# Shaping a nanobody against a Rhizobium helix-turn-helix protein

The target is a helix-turn-helix domain-containing protein from Rhizobium, possibly just one domain of it.

Target sequence: MVFFDRSEAFLCHELVSVNYYLRGEGFDDTQSYMRPPPRLLVAARLLLGQTQTEVAADSGISAKSIFKAENGTAGIVSVEKLMRHYAAKGVSFIEPGSKQGWGIQTDFLQNDYDTESATLGQ

The binder is a 118-residue nanobody, numbered sequentially rather than by an antibody scheme.

Starting sequence: QVQLVETGGGLVQPGGSLKLSCAASGSLSDDTDVGWYRQAPGKQRELVATMFSDGSIDSEDSVKGRFTISRDNAKNTVYLQMNSLKPEDTAVYYCNANDPNEVIPNYWGQGTQVTVSS

Folding the sequences together gives this model.
């Protein structure tokens, strides 16, 4: 027995898109729901050497929202916007595993201590 | 760099009032958000009230209508007027400032004890 209204065809289009996305990434969509703790949002900003005001200017996210995210009182949308901003700046967060906690990495701090220290001495 | 020092805590009976003060050692910028947090024994620190630089205020629901945050920029001082105090308000109260123009933006005070008991 087939009992459909017209919205079902529309919903099928959206479901196919979601399936394709998940298969294309080879993965688990939980990435969009796993949010780093506030400490790691602070760490990301420090890795870029920026103030909350400077992140606001670069991202279009208000300084108030950034403060709330770093203080643990922001809504989900603000944290997700901030995560996307940091990802575009080369800072990514690593979800915890059974033997390790949350992590953070960059695509721009590639020099080791000795090499980095030599350039800082300037 | 800026240091915050809270005063005005103490023992008070239920229904009583206290006014907490938080003196800053230096000038707080116009962009600085100020606030009060509290930590009861065995609990995590929680927001009481924040006054954002735009003048808006966020407060915990349980203190709305009873607690009022204010600031006096000329004196570099933040206040928390606490009325209709309840035993559940017993905690160490901490002053906080957040200057969004600093890389390390948060400053915390050492805390002042408020005890509400008959």
């Amino acid at each position: 027995m087939v009992f459909f209204d017209r919205s079902e065809a529309f919903l099928c289009h959206e479901l196919v898109s979601v399936n394709y996305y998940l298969r294309g990434e080879g993965f688990d969509d939980t990435q969009s729901y796993m949010r780093p703790p506030p400490r790691l949002l602070v760490a990301a900003r420090l890795l870029l050497g920026q103030t909350q005001t400077e992140v606001a200017a670069d991202s279009g996210i208000s300084a108030k929202s950034i403060f709330k995210a770093e203080n643990g009182t922001a809504g989900i949308v603000s944290v997700e916007k901030l995560m996307r901003h940091y990802a575009a700046k080369g800072v990514s967060f690593i979800e915890p595993g059974s033997k390790q906690g949350w992590g953070i990495q960059t695509d721009f701090l590639q020099n080791d201590y000795d090499t980095e220290s030599a350039t800082l001495g300037q | 760099q800026v240091q915050l020092v809270e005063t005005g805590g103490g023992l008070v009976q239920p229904g009583g009032s206290l006014k907490l003060s938080c003196a800053a050692s230096g000038s707080l910028s116009d962009d600085t958000d100020v606030g009060w947090y509290r930590q009861a024994p065995g609990k995590q620190r929680e927001l009481v009230a924040t006054m954002f630089s735009d003048g808006s205020i966020d407060s915990e629901d349980s203190v709305k209508g009873r607690f009022t945050i204010s600031r006096d920029n000329a004196k570099n001082t933040v206040y928390l007027q606490m009325n209709s105090l309840k035993p559940e308000d017993t905690a160490v109260y901490y002053c906080n400032a957040n200057d969004p123009n600093e890389v390390i933006p948060n400053y915390w005070g050492q805390g002042t004890q408020v005890t509400v008991s008959s």

The site spans a helical face of the target, bearing Lys64, Phe67, Lys68 and Asn71, and a stretch from Arg45 to Thr53. The binder's three variable loops, CDR1 to CDR3, meet it along with some framework. All structures and binding effects here come from computation, not experiment.

Each trial alters the parent sequence, the best design so far, which changes only when a trial improves on it.

## Trial 1

Q: What does changing proline 100 to valine do?

A: It is predicted to destabilize the complex greatly. In CDR3, Pro100 hydrogen-bonds through its backbone to target Gln52 and Thr53. The variant has no reliable pose; perhaps branched valine suits this loop poorly.

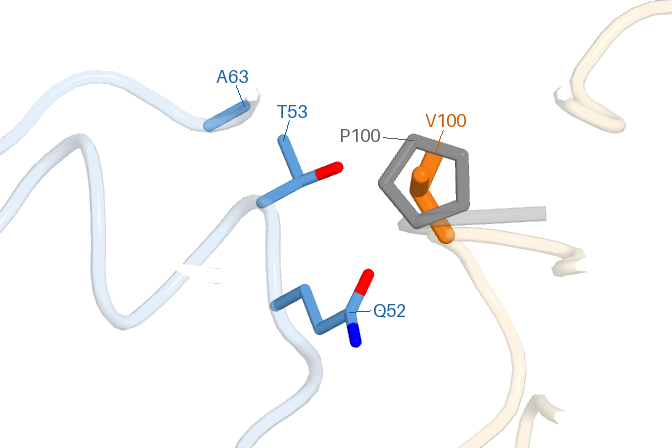
Proline 100 to valine near target Gln52, Thr53 and Ala63, with the old side chain gray, the new orange and the target blue. Each close-up shows one of several predicted models, with close polar atoms joined by dashes; the text follows the consensus of the predictions, so the two can differ.

## Trial 2

Q: How does aspartate 33 to tyrosine fare?

A: The substitution is predicted to stabilize the complex and enters the parent sequence. Both residues rest against target Phe67 from CDR1, but an aromatic ring probably suits that nonpolar neighbor better than a charge.

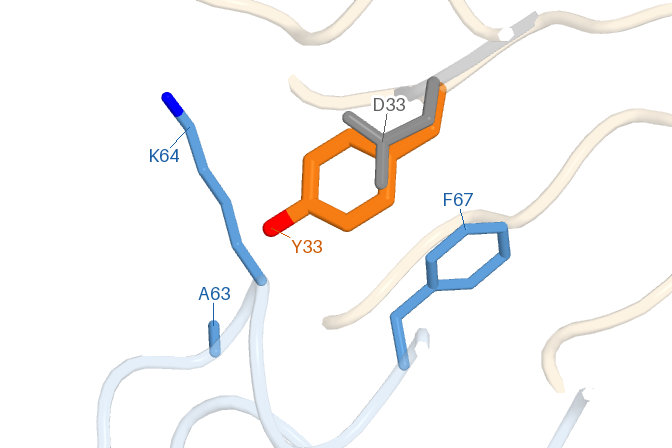
Aspartate 33 to tyrosine near target Ala63, Lys64 and Phe67.

## Trial 3

Q: What about tyrosine 33 to arginine with phenylalanine 52 to methionine?

A: Destabilization is predicted. Arg33 adds hydrogen bonds to target Gln52 and the Ala63 backbone, but CDR2's Met52 misses target Lys68. Binder Asp54 also loses its salt bridge to Lys64, and Asn98 its bond to Gln52.

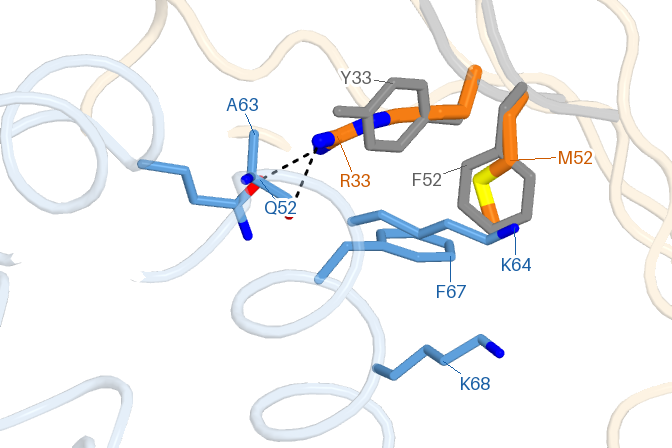
Tyrosine 33 to arginine and phenylalanine 52 to methionine near target Gln52, Phe67 and Lys68.

## Trial 4

Q: And valine 34 to methionine with aspartate 54 to glutamate?

A: The pair is predicted to stabilize the complex, and both carry forward. Position 34 in CDR1 makes no lasting contact either way, while CDR2's Glu54 keeps the salt bridge to target Lys64. The contacts leave the gain unexplained.

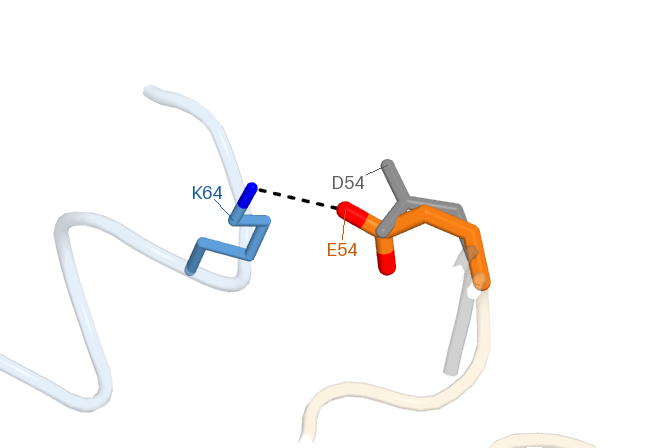
Aspartate 54 to glutamate near target Lys64.

## Trial 5

Q: What follows from tyrosine 33 to tryptophan and asparagine 101 to aspartate?

A: A less stable complex is predicted. Trp33 spreads over target Ala63, Lys64 and Phe67, and CDR3's Asp101 still bonds to Thr53. Despite other new contacts, binder Phe52 leaves target Lys68, possibly crowded by the larger ring.

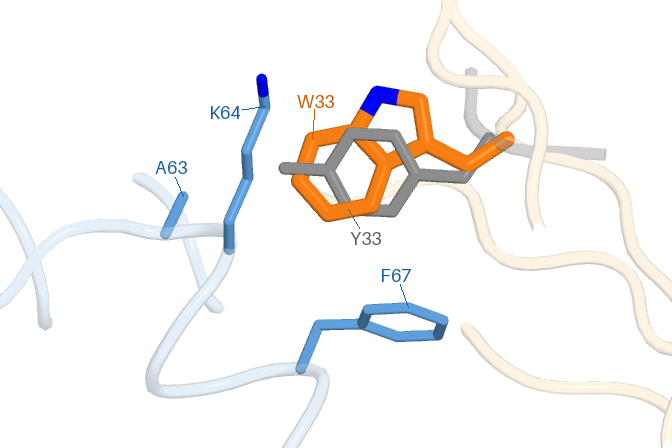
Tyrosine 33 to tryptophan near target Ala63, Lys64 and Phe67.

## Trial 6

Q: How do phenylalanine 52 to histidine and asparagine 101 to arginine fare?

A: They are predicted to destabilize the complex severely, leaving no dependable pose. Either Phe52's packing across target Lys64, Phe67 and Lys68 or Asn101's bond to Thr53 could be the decisive loss.

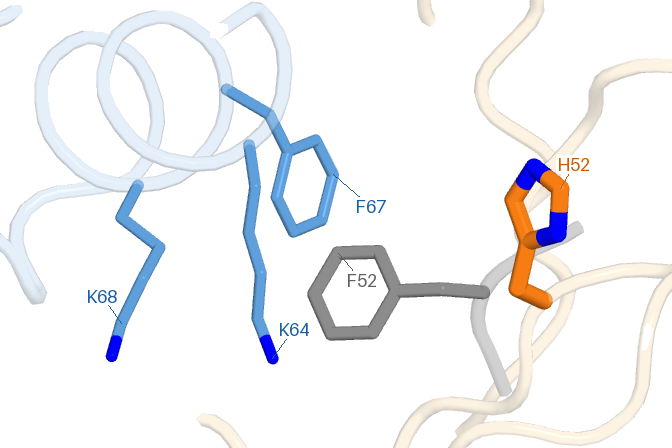
Phenylalanine 52 to histidine near target Lys64, Phe67 and Lys68.

## Trial 7

Q: What about aspartate 58 to tyrosine with isoleucine 104 to tyrosine?

A: Stabilization is predicted, and both join the parent sequence. CDR2's Asp58 by now only grazes target Lys68 and Thr73, whereas Tyr58 lies against Thr73. CDR3's Tyr104 keeps isoleucine's contact with Leu46. Framework Tyr37 gains packing against target Asn71, and Leu47 against Phe67 and Asn71, suggesting a broader fit.

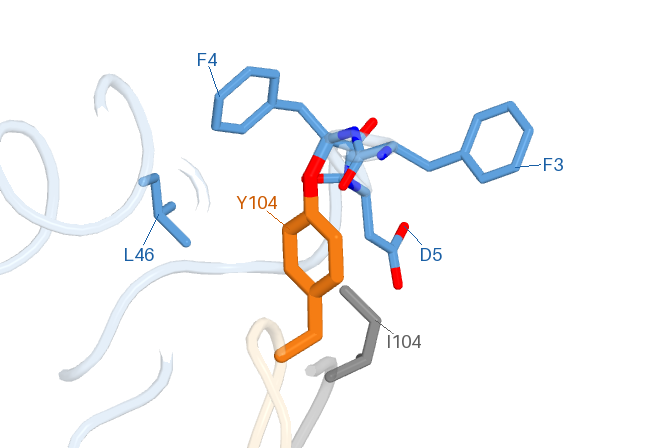
Isoleucine 104 to tyrosine near target Phe3, Phe4 and Leu46, with the old binder overlaid on the new pose.

## Trial 8

Q: What do asparagine 98 to leucine and proline 100 to valine do?

A: They are predicted to destabilize the complex sharply. Leu98 in CDR3 still touches target Phe67 but cannot make asparagine's hydrogen bond to Gln52. Val100 keeps its backbone bonds here, though trial 1 makes it suspect too.

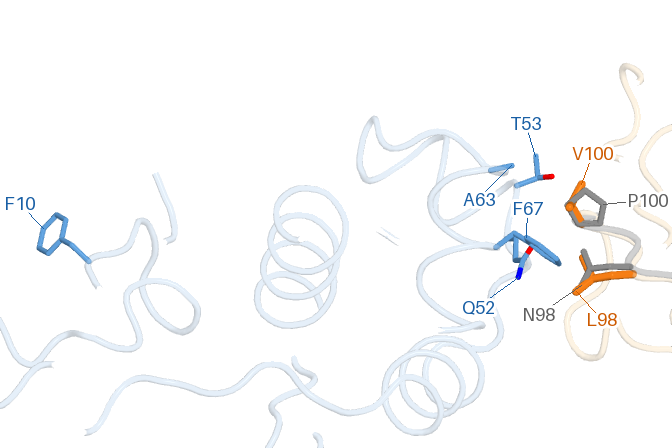
Asparagine 98 to leucine and proline 100 to valine near target Gln52, Thr53 and Phe67.

## Trial 9

Q: How does asparagine 106 to isoleucine fare?

A: A large destabilization is predicted. Neither residue holds a lasting target contact, so the cause is unclear; asparagine may support CDR3's shape.

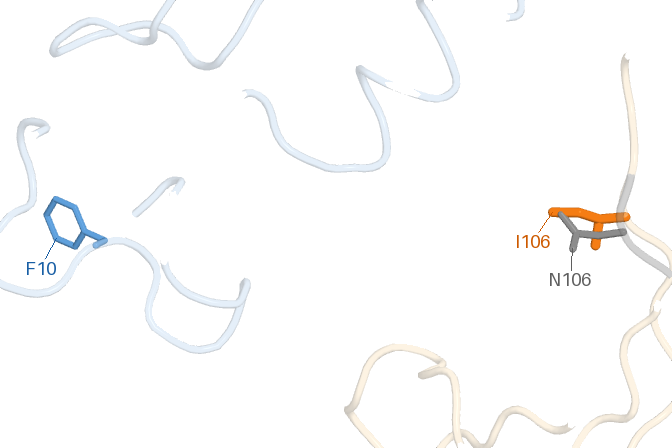
Asparagine 106 to isoleucine near target Phe10.

## Trial 10

Q: And proline 100 to glutamate with asparagine 106 to aspartate?

A: The complex is predicted to be destabilized. Glu100 keeps the backbone bonds, adds a bond to target Thr53 and touches Ala63, while Asp106 makes no lasting contact. Binder Asn98 loses its bond to Gln52, which may outweigh those gains.

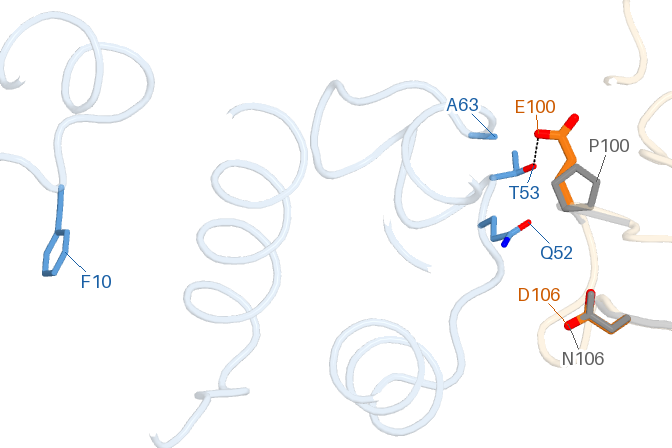
Proline 100 to glutamate and asparagine 106 to aspartate near target Phe10, Thr53 and Ala63.

## Trial 11

Q: What follows from asparagine 101 to valine and tyrosine 104 to aspartate?

A: Together they are predicted to destabilize the complex. Val101 cannot hydrogen-bond to target Thr53 through its side chain, and charged Asp104 abandons greasy Leu46. Either loss could be responsible.

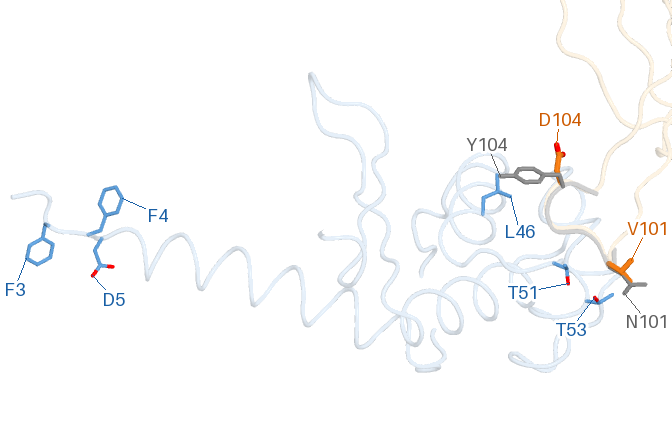
Asparagine 101 to valine and tyrosine 104 to aspartate near target Leu46, Thr51 and Thr53.

## Trial 12

Q: What about phenylalanine 52 to aspartate with asparagine 98 to serine?

A: The prediction is a far less stable complex. Asp52 trades broad packing for a salt bridge to target Lys64, and Ser98 loses Gln52. The pose moves, and binder Glu54 and Ser56 both release Lys64.

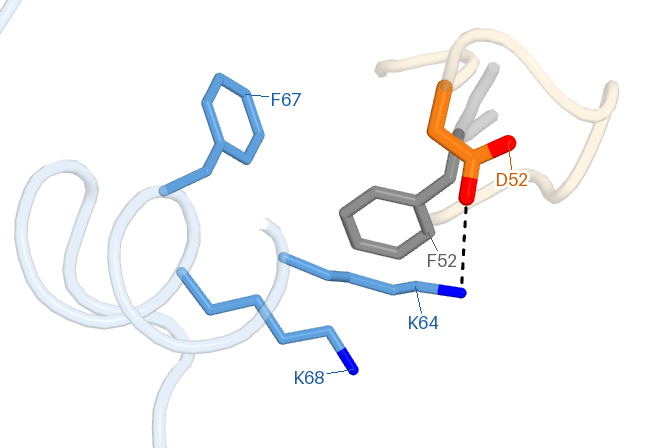
Phenylalanine 52 to aspartate near target Lys64, Phe67 and Lys68.

## Trial 13

Q: What does proline 100 to alanine do?

A: Predicted stability is essentially unchanged, so proline stays. Ala100 preserves the backbone bonds to target Gln52 and Thr53, suggesting that the ring itself is dispensable.

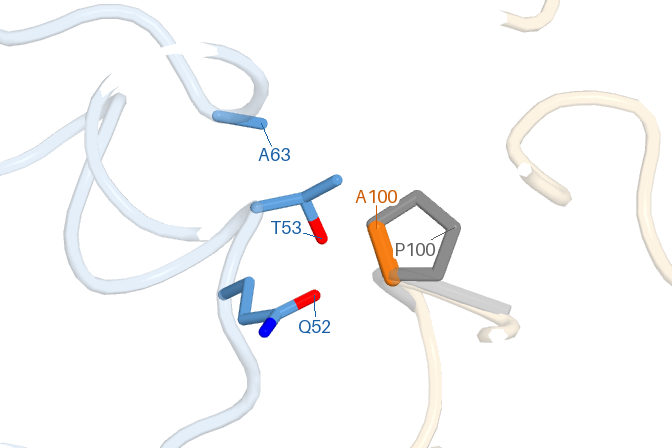
Proline 100 to alanine near target Gln52, Thr53 and Ala63.

## Trial 14

Q: How does phenylalanine 52 to valine fare?

A: It is predicted to destabilize the complex greatly. Val52 loses touch with the target, the pose shifts, and binder Glu54, Ser56 and Asn98 lose their polar contacts. This lone substitution suggests the ring helps seat the whole interface.

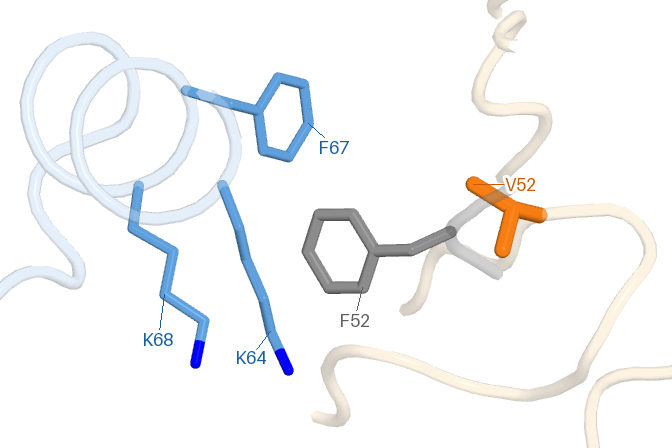
Phenylalanine 52 to valine near target Lys64, Phe67 and Lys68.

## Trial 15

Q: And tyrosine 33 to aspartate with proline 100 to alanine?

A: Severe destabilization is predicted, with no trustworthy pose. Since Ala100 alone is tolerated, the likely cause is removing Tyr33, which packs against target Phe67 and now bonds to the Lys64 backbone.

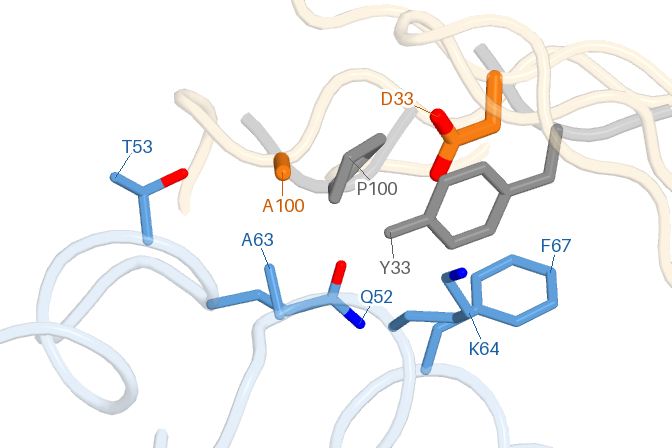
Tyrosine 33 to aspartate and proline 100 to alanine near target Thr53, Lys64 and Phe67.

## Trial 16

Q: What do asparagine 101 to leucine and tyrosine 104 to asparagine do?

A: They are predicted to destabilize the complex strongly. The bond to target Thr53 and the packing against Leu46 both vanish, and the binder shifts, echoing the paired losses of trial 11.

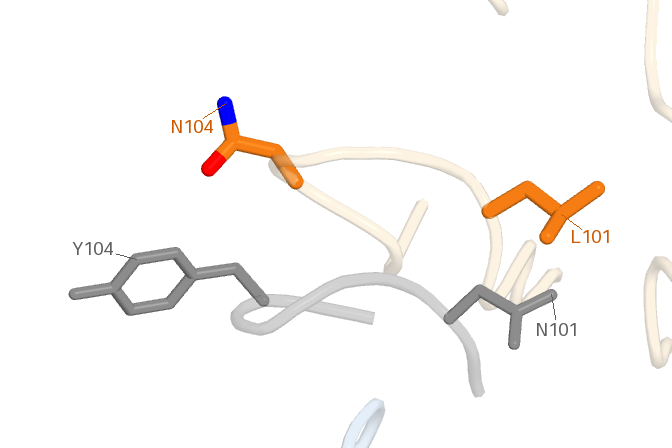
Asparagine 101 to leucine and tyrosine 104 to asparagine, with the old binder overlaid on the new pose.

## Trial 17

Q: What about serine 56 to valine with valine 103 to proline?

A: A steep loss of stability is predicted. CDR2's Val56 lacks the hydroxyl that bonds to target Lys64. CDR3's Pro103 keeps the backbone bond to Arg45 but leaves Gly49. The pose moves, and framework packing against target Phe67 and Asn71 disappears.

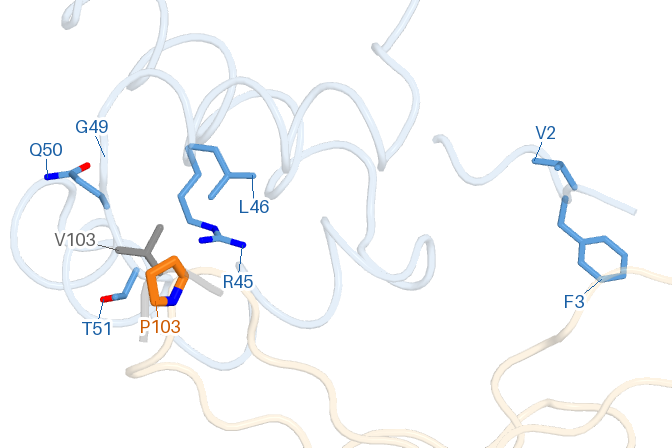
Valine 103 to proline near target Arg45, Leu46 and Gly49.

## Trial 18

Q: How do tyrosine 58 to aspartate and tyrosine 104 to valine fare?

A: This pair is predicted to destabilize the complex. Asp58 forms a salt bridge to target Lys68, but Val104 falls short of Leu46, and the framework packing gained in trial 7 goes. The charge pair apparently cannot compensate.

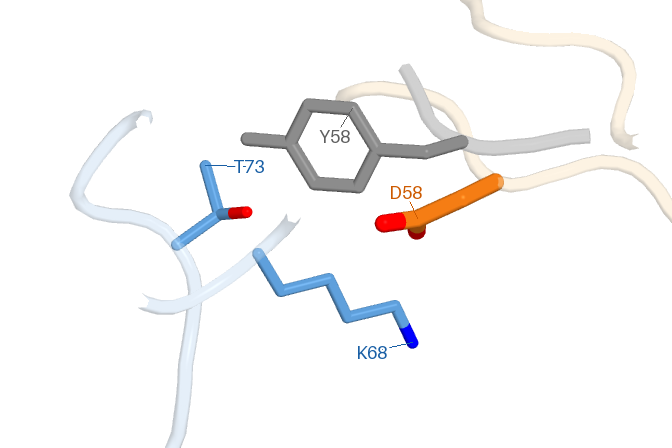
Tyrosine 58 to aspartate near target Lys68 and Thr73.

## What this target wants

The best design comes from trial 7 and carries Tyr33, Met34, Glu54, Tyr58 and Tyr104. Its modelled interface is confident, and its complex is predicted to be far more stable than the starting one.

Final sequence: QVQLVETGGGLVQPGGSLKLSCAASGSLSDDTYMGWYRQAPGKQRELVATMFSEGSIYSEDSVKGRFTISRDNAKNTVYLQMNSLKPEDTAVYYCNANDPNEVYPNYWGQGTQVTVSS

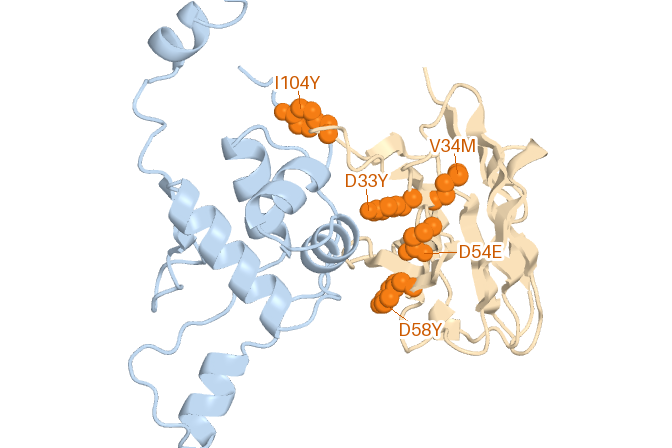
The final complex, with the target pale blue, the binder pale orange and side chains differing from the start as orange spheres.

The predictions favor aromatic packing around target Phe67, supplied by binder Phe52 and Tyr33 and flanked by framework Tyr37 and Leu47. Tyr58 against target Thr73 and Tyr104 against Leu46 are favored as a pair.

The preferred polar contacts are an acid at binder position 54 and a hydroxyl at 56 for target Lys64, with Asn98 for Gln52 and Asn101 for Thr53, though these are tested only in paired substitutions. Position 100 contributes its backbone and accepts proline or alanine.

The predictions argue against shrinking Phe52, placing valine at 100 or isoleucine at 106, and trading aromatic packing for charged side chains, even when new salt bridges or hydrogen bonds appear.